Client: The target is a DUF1795 domain-containing protein from Amycolatopsis, and the stretch we have may be only one domain of it. Its sequence is: MTLPVSIHFGLPDGWEPVPARDAAFAAVRSDTAGIMLTGGMWPSAVPLREVAAGSAADLRETAAEVTVLSGDEIGGDGFVQELRFTAGGETFVRSEVYLAMGEGAGQRAVVRAVLTCTRAEFDALAGDFREFVGSLGPDD
The starting binder is a 69-residue miniprotein with one short strand and three helices: MTRYRAPPRADDGDDDDEDEIASGVESFLRFGNRAAFRKALRIVRRRFGLSDDDDDDDVFRLMREFAER

Predicted structure:
């Protein structure tokens, strides 16, 4: 399972790529913090906020105390959602960015970038994640 | 900043350790399952001859080298 389009990106210093199977790319900063890229095709009529809501719903099937902290559109082609959840007695924050990167025949390619880290780490790592997301682009 | 491209379609190799490592990392990233992530780290240590006393940073560096093969 890979991305629906070819993309390029940068990885900030301190993040190490790791093997991935279902995700197209994954990297870790520590044993409590990591990022990944996934993606898929969605009907163009499905708003990105609805795709993001499905992610939160999936997380609720396995994790406790899931709270959507924020959700914001990024122009017409992006959506950012922040979540808090508890797993194994530990509280994590997740930042998810959804980017539409191509469209045809009523479908569009959506790339999803995810940061998972502890609440204590988030302020220190959010800038790295923004850099990672800002570097994403389709290959020519 | 190190540049990357999205990996090509997954290689269908039969490396069971690589699959278990990836599964553990992804379970953490998707669901916060740190036990699965720690199991993945133990598999890396075993594969590369590290002990439980070796620093996690060394383990992550070896994961990177393995992932970039």
């Amino acid at each position: 399972m890979t991305l629906p389009v070819s993309i390029h990106f940068g990885l900030p210093d301190g993040w190490e790529p790791v093997p991935a199977r279902d995700a197209a790319f994954a990297a870790v900063r520590s044993d409590t913090a990591g990022i990944m890229l996934t993606g898929g095709m969605w009907p163009s009529a499905v708003p990105l906020r609805e795709v993001a809501a499905g992610s939160a719903a999936d997380l609720r099937e396995t994790a406790a105390e899931v709270t959507v902290l924020s959700g914001d559109e990024i122009g017409g082609d992006g959506f950012v959602q922040e979540l808090r959840f508890t797993a194994g007695g530990e509280t994590f924050v997740r930042s998810e960015v959804y980017l539409a990167m191509g469209e045809g025949a009523g479908q569009r390619a959506v790339v999803r970038a995810v940061l998972t880290c502890t609440r204590a780490e988030f302020d220190a790592l959010a800038g790295d994640f923004r850099e990672f997301v800002g570097s994403l682009g389709p290959d020519d | 900043m190190t540049r990357y491209r999205a990996p090509p379609r997954a290689d269908d190799g039969d490396d069971d350790d690589e699959d278990e490592i990836a599964s553990g990392v992804e379970s953490f990233l998707r669901f916060g399952n740190r036990a699965a992530f720690r199991k993945a780290l133990r598999i890396v240590r075993r594969r590369f001859g590290l002990s439980d006393d070796d620093d996690d940073d060394d383990v992550f560096r070896l994961m990177r080298e393995f992932a970039e093969r």
What does the site look like?

Consultant: It is mostly a strand surface with a greasy middle: I7 to L11, F25, V28, A33 to M36 and F92. Around it lie the loop from E16 to A23, a helix with L59 and T62, and charged residues, notably E16, D31, E90 and D139. The binder's strand pairs backbone to backbone with the target's I7, F9 and L11. Its helix 1 crosses the strands and the P19 to A23 loop, helix 2 sits by D31, and helix 3 lies along E16 to P19. Nobody has measured any binding here; the structures and the verdicts alike are computed predictions.

Client: The first step makes three edits to the start: F31V in a loop, R34F in helix 2 and F60W in helix 3. After these, how well does the binder bind?

Consultant: Probably about as well as before, so the start remains the best design so far. R34 made salt bridges with the target's D31 and E90 and packed on T32 and F92. F34 gives up the charge pairing but still packs on T32 and F92, and adds A87. V31 keeps F31's contact with T62, and W60 still covers V28, S30 and D31. Perhaps the new greasy contact at 34 offsets the lost charges, though the three edits can't be separated.

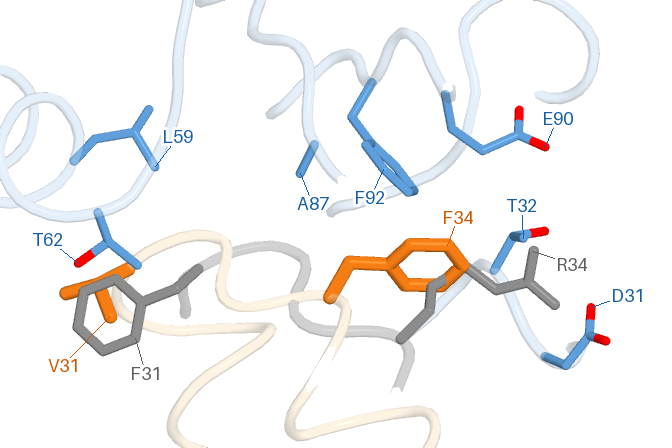
Binder edits R34F and F31V beside the target's D31, T32, L59, T62, A87, E90 and F92, with the old side chains in gray, the new ones in orange and the target's residues in blue. Here and below, any dashes link polar atoms that lie close in one sampled model; the text goes by what most predictions agree on, which may be fewer bonds.

Client: Next, L29Y alone, in the middle of helix 1. Is this variant worth pursuing for binding?

Consultant: No, it is predicted to bind far worse, and it is dropped. L29 nestles against the target's G34 and M36, and its backbone hydrogen-bonds to T116. With Y29, the model no longer places the interface reliably enough to read contacts. A likely reason is size: tyrosine is bulkier than leucine, and polar at its tip.

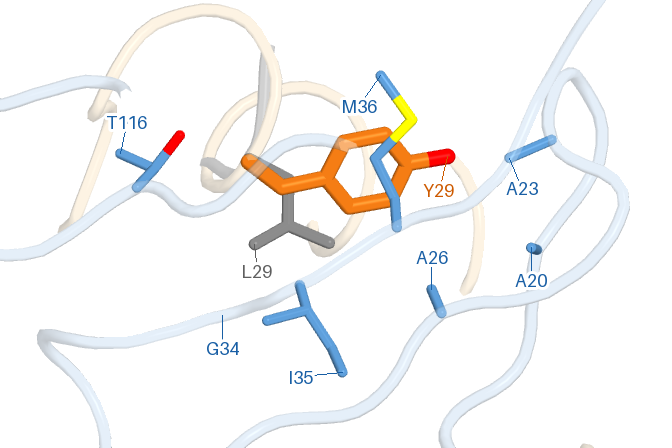
Binder edit L29Y near the target's A20, A23, A26, G34, I35, M36 and T116.

Client: Now A10E in a loop, F28Y in helix 1 and A67K in helix 3, together. We are deciding which designs to keep, so should this variant bind worse than the best design so far?

Consultant: Yes, worse by prediction, so we keep the start. F28 packs on the target's T32, A33, F92 and T116, and A67 on V18 and P19, while A10 only grazes T2. The new residues have no trustworthy placement. Two of the edits put polar or charged groups where greasy contacts had been, which may be the trouble, but the step doesn't say which edit matters.

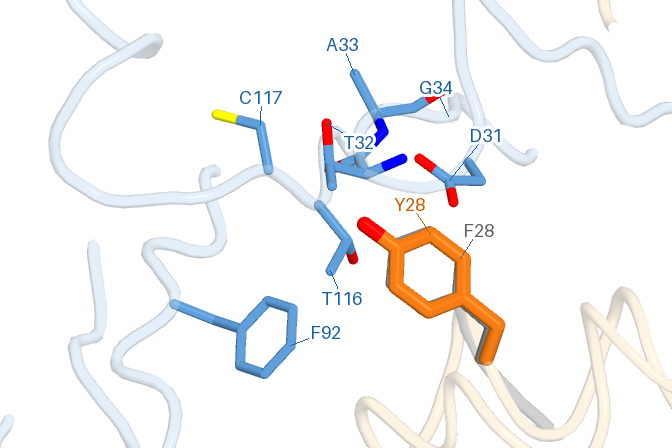
Binder edit F28Y near the target's D31, T32, A33, G34, F92, T116 and C117.

Client: M1P, alone, at the very start of the chain. Should it be considered a downgrade from the best design so far?

Consultant: No, essentially a lateral move in the predictions, and the start stays in place. M1 packs on the target's G10, L11 and E131. P1 makes only light contact there, with L11, P12, D13 and E131. The methionine's contacts at the chain end probably contribute little.

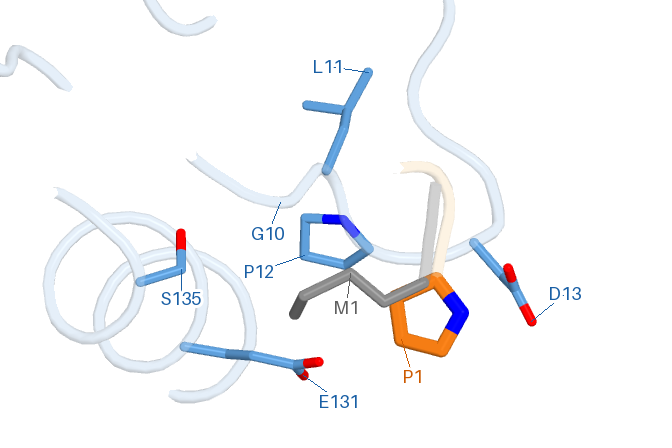
Binder edit M1P near the target's G10, L11, P12, D13, E131 and S135.

Client: The next step combines A22S and E26R in helix 1 with R64K in helix 3. Is that likely to be harmful to binding?

Consultant: Yes, very harmful, the predictions say, and none of it is carried forward. A22 packs on the target's P19, A20 and R21. E26's side chain hydrogen-bonds to the backbone of R21, D22 and A23, and R64 forms a salt bridge with E16. None of the replacements is placed with confidence. One possible factor is R26's positive charge next to the target's R21, but the blame can't be divided among the three.

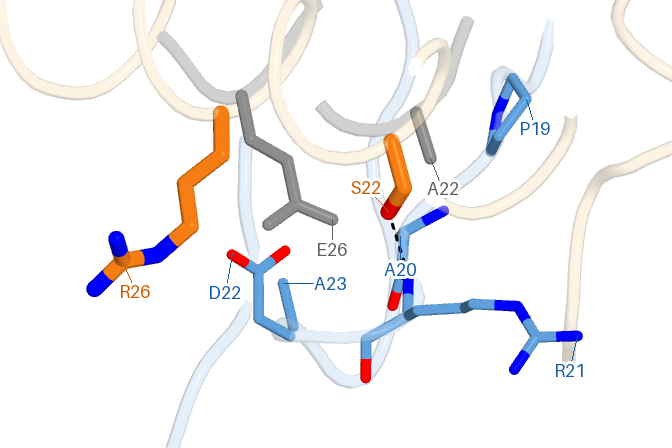
Binder edits E26R and A22S near the target's P19, A20, R21, D22 and A23.

Client: If you tried R9Q in a loop together with R64E in helix 3, what outcome for binding would you anticipate?

Consultant: A decline, by prediction, so the start still leads. R9 has only a faint contact with the target's T2, and Q9 has no lasting one. R64 pairs with the target's E16 and packs on P17. E64 still packs on P17 but sets a negative charge close to E16. That repulsion is the likelier cause, though R9Q was not tested apart from it.

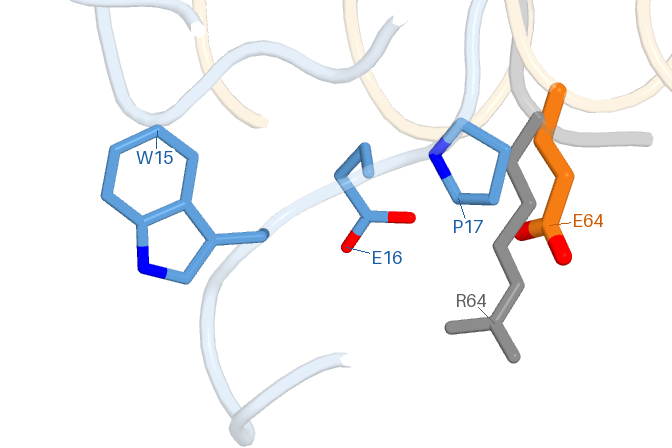
Binder edit R64E near the target's W15, E16 and P17.

Client: F37L, alone, in helix 2. After this edit, how well does the binder bind?

Consultant: Probably about as well as before, so the best design so far is unchanged. F37 packs on the target's V28 and D31; L37 keeps D31 and loses V28. Leucine is smaller but still greasy, which may be enough at this spot.

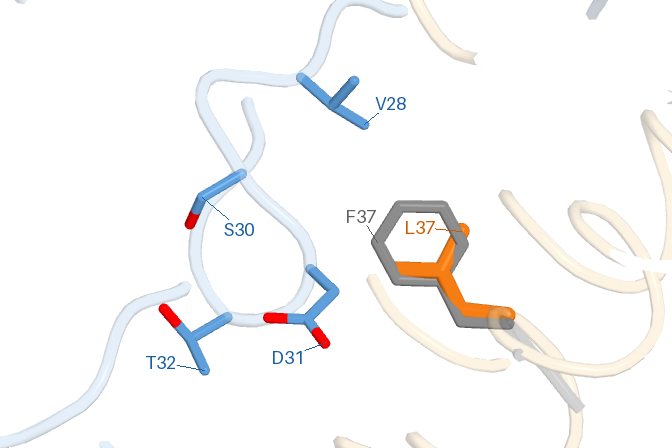
Binder edit F37L near the target's V28, S30, D31 and T32.

Client: Now M1P again, with S23D in helix 1 and F31A in the loop after it. Is this variant worth pursuing for binding?

Consultant: Yes, it is predicted to bind better, and all three edits are carried forward. D23 gains a salt bridge with the target's R21, where S23 had only a slight contact. F31 packed on T62, while A31 touches its neighbors lightly. P1 has no lasting contact, and M1P alone came out level. Opposite charges at D23 and R21 may therefore help, but F31A could equally be responsible.

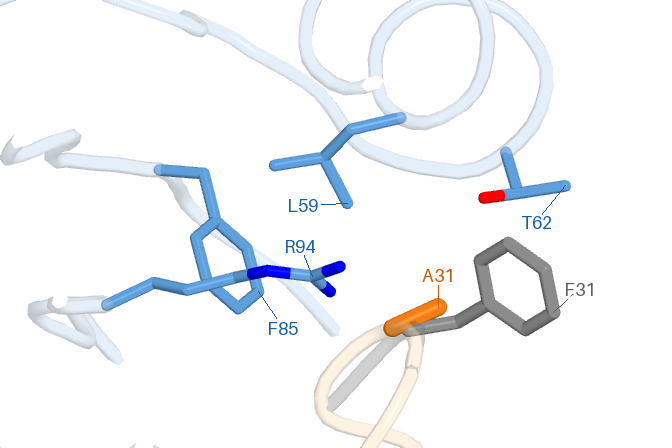
Binder edit F31A near the target's L59, T62, F85 and R94.

Client: On that new best: P7L in a loop, with E18W and F28V in helix 1. Should this variant bind worse than the best design so far?

Consultant: Yes, far worse according to the predictions, and it is set aside. P7 has no lasting contact with the target, E18 packs on P19, and F28 covers T32, A33, F92 and T116. After the edits, none of the three positions can be read with confidence. Valine is much smaller than phenylalanine, so F28V may leave that patch poorly covered, but it shares the step with two other edits.

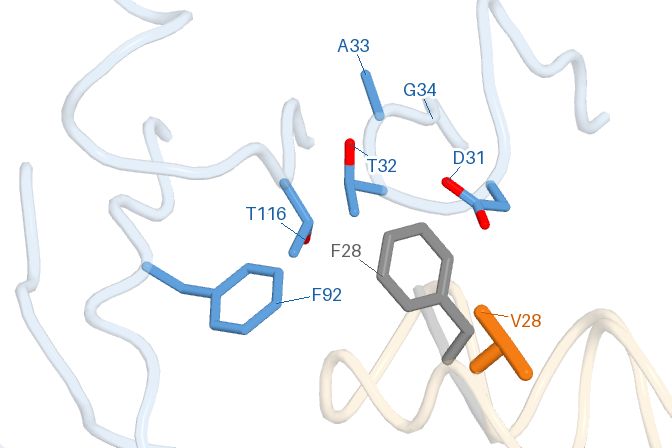
Binder edit F28V near the target's D31, T32, A33, G34, F92 and T116.

Client: E26W, alone, in helix 1. Is it a downgrade from the best design so far?

Consultant: No, an upgrade by prediction, and W26 is carried forward. E26 hydrogen-bonds to the backbone of the target's R21, D22 and A23, with its negative charge close to D22. W26 gives up those bonds but packs on A20, R21, D22, A23, M36 and T38. The broad aromatic surface probably more than repays the loss, and as the only edit, it can take the credit.

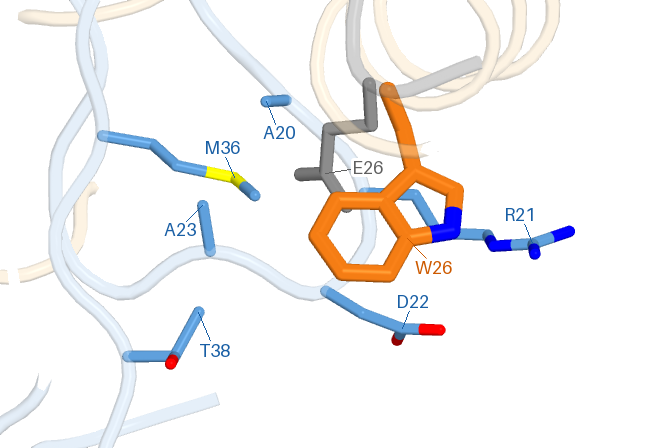
Binder edit E26W near the target's A20, R21, D22, A23, M36 and T38.

Client: L29A in helix 1 with F37M in helix 2. Is this pair likely to be harmful to binding?

Consultant: Yes, severely so in the predictions, so neither is kept. L29 packs on the target's G34 and M36, and F37 on V28 and D31. The variant has no dependable pose. Alanine is probably too small to fill leucine's place at 29. F37 had already accepted leucine without loss, which makes L29A the stronger suspect, not a proven one.

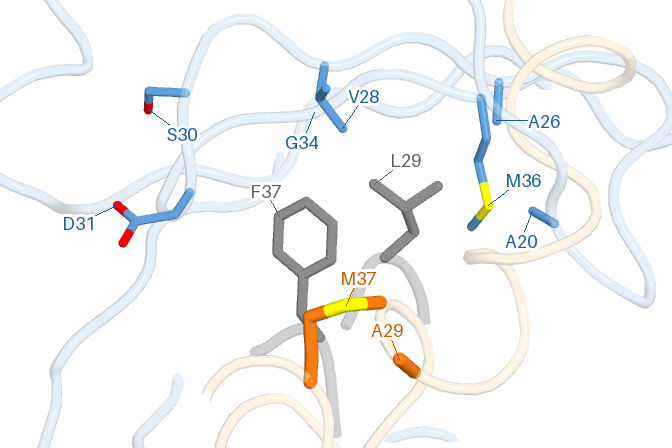
Binder edits L29A and F37M, with the variant laid onto the earlier design's pose, near the target's A20, A26, V28, S30, D31, G34 and M36.

Client: L41K in helix 2 and F66I in helix 3, together. What outcome would you anticipate?

Consultant: An improvement, by prediction, and both edits join the best design so far. L41 barely reaches the target's D31, while K41 forms a salt bridge with it. I66 packs on P19 just as F66 did. The new charge pair is a plausible reason, but F66I came along with it, so the gain can't be assigned.

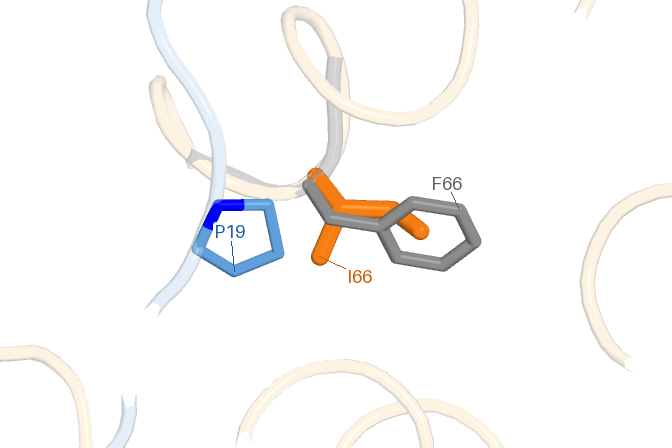
Binder edit F66I near the target's P19.

Client: Y4Q in the strand and R34N in helix 2. After these edits, how well does the binder bind?

Consultant: Probably far less well than before, so both are rejected. In this model of the best design so far, Y4 has no lasting side-chain contact to lose, and neither does Q4. R34 has salt bridges with the target's D31 and E90 and packs on T32 and F92; N34 only brushes D31, T32 and F92. Asparagine is short and uncharged, so it likely replaces neither the pairing nor the packing. Y4Q may still contribute.

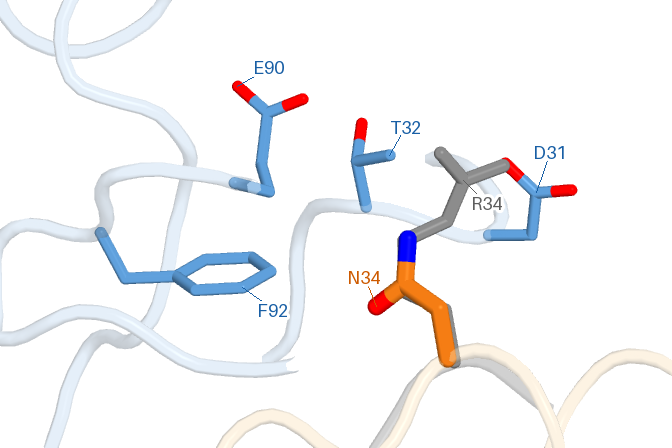
Binder edit R34N near the target's D31, T32, E90 and F92.

Client: V44T in helix 2, D54A in a loop and L62K in helix 3. Is this variant worth pursuing for binding?

Consultant: Yes, it is predicted to bind better, and all three are carried forward. None of these positions touches the target before or after, so the contacts don't explain the gain. Any effect would have to be indirect, perhaps through the binder's own fold, and that is a guess.

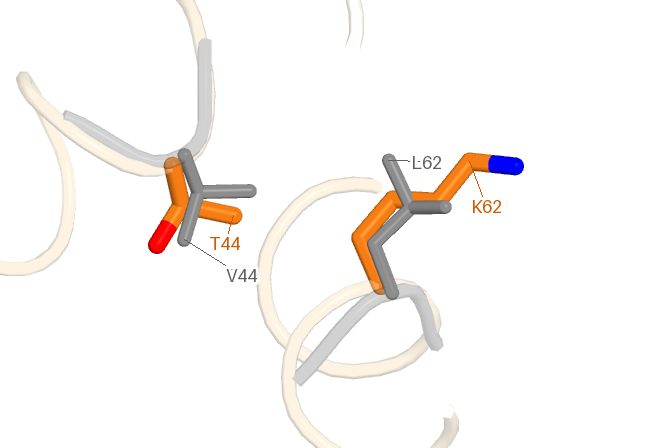
Binder edits V44T and L62K, with no target residue close enough to be drawn.

Client: F37L again, alone, now on this newer background. Should it bind worse than the best design so far?

Consultant: No, about the same by prediction, so F37 stays. Both side chains pack on the target's D31. In the new model Y4 loses F9 and F25, and R5 loses its salt bridge with D139, yet the verdict doesn't move. As before, a smaller greasy residue seems to suffice at 37.

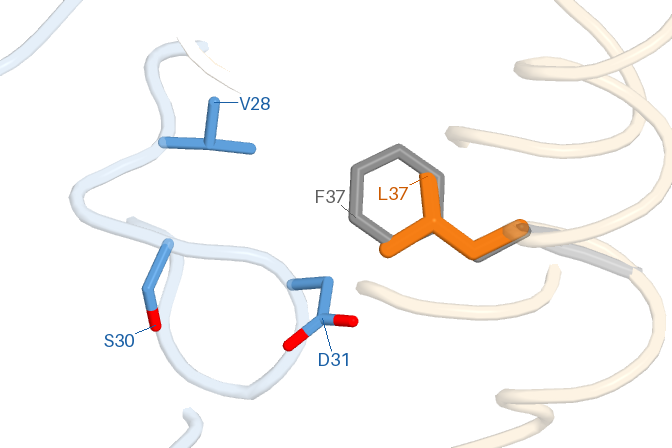
Binder edit F37L near the target's V28, S30 and D31.

Client: K41M, alone, in helix 2. Is that a downgrade?

Consultant: No, essentially a lateral move in the predictions, and K41 stays. M41 can't pair with the target's D31 and only skims it. In its place the binder's R38 forms a salt bridge with D31, which may compensate. So K41's own charge looks replaceable.

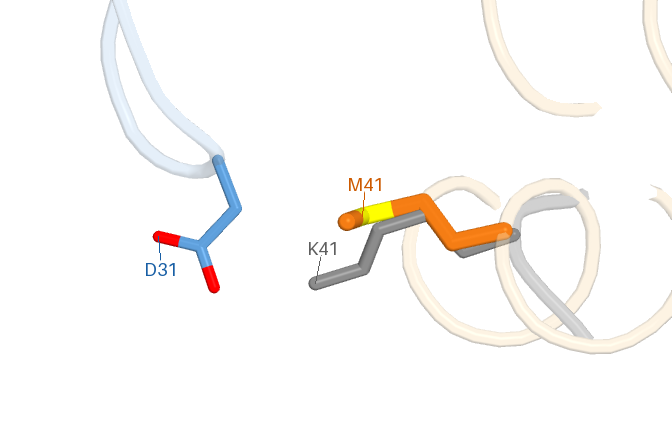
Binder edit K41M near the target's D31.

Client: R30E at the end of helix 1 and A31N in the loop beside it. Is this likely to be harmful to binding?

Consultant: No, likely neutral, so neither is adopted. R30's backbone hydrogen-bonds to the target's R94, and that bond survives. E30 adds a salt bridge with R112 and packing on M36, and N31 adds a hydrogen bond to T62. These extra contacts bring no predicted gain, and the contacts alone don't show why.

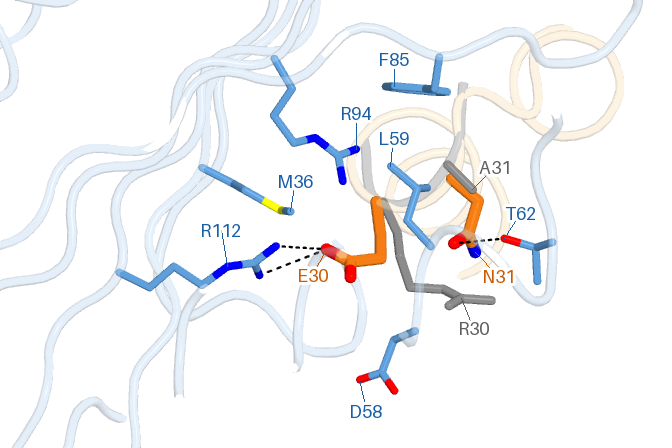
Binder edits R30E and A31N near the target's M36, D58, L59, T62, F85, R94 and R112.

Client: That was the last step. Where does the design end up?

Consultant: The overall best is the design reached with V44T, D54A and L62K. It also carries M1P, S23D, E26W, F31A, L41K and F66I, and is predicted to bind far better than the start: PTRYRAPPRADDGDDDDEDEIADGVWSFLRAGNRAAFRKAKRITRRRFGLSDDADDDDVFRKMREIAER

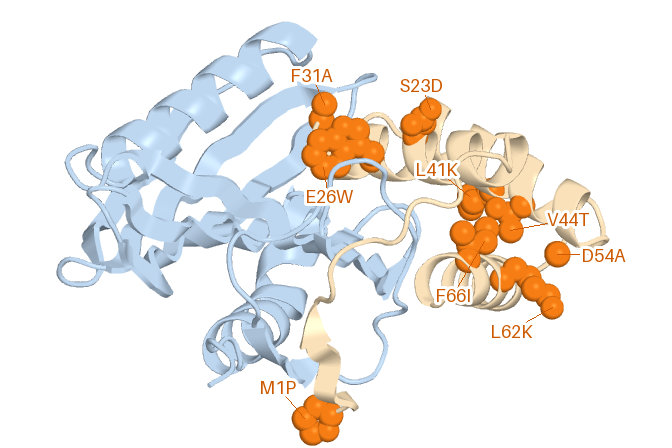
The whole final complex, with the target in pale blue, the binder in pale orange and the side chains that differ from the start as orange spheres.

Client: So what does this target want from a binder?

Consultant: Above all, the predictions favor a well-fitted helix 1. Position 29 wants leucine against G34 and M36: tyrosine alone was very costly, and alanine did badly in a pair. Position 26 wants a broad aromatic over A20 to A23 and M36; tryptophan earned that on its own. Position 28 probably wants phenylalanine over T32, A33 and F92, since tyrosine and valine both appeared in declining groups.

The charged rim wants opposite charges. Near E16, keep R64 and avoid a negative residue. Near D31 and E90, R34 serves well; phenylalanine held level within a group, but small, uncharged asparagine did poorly in a pair. D23 facing R21 and K41 facing D31 arrived with gains, though neither is proven, and K41 could be swapped for methionine without loss.

Some places are forgiving. Position 37 accepts leucine, position 1 accepts proline, and position 31 needs no large side chain. Avoid polar or undersized replacements in the greasy center, and don't count contacts as a guarantee: some added ones changed nothing, and one predicted gain came from positions that never touch the target.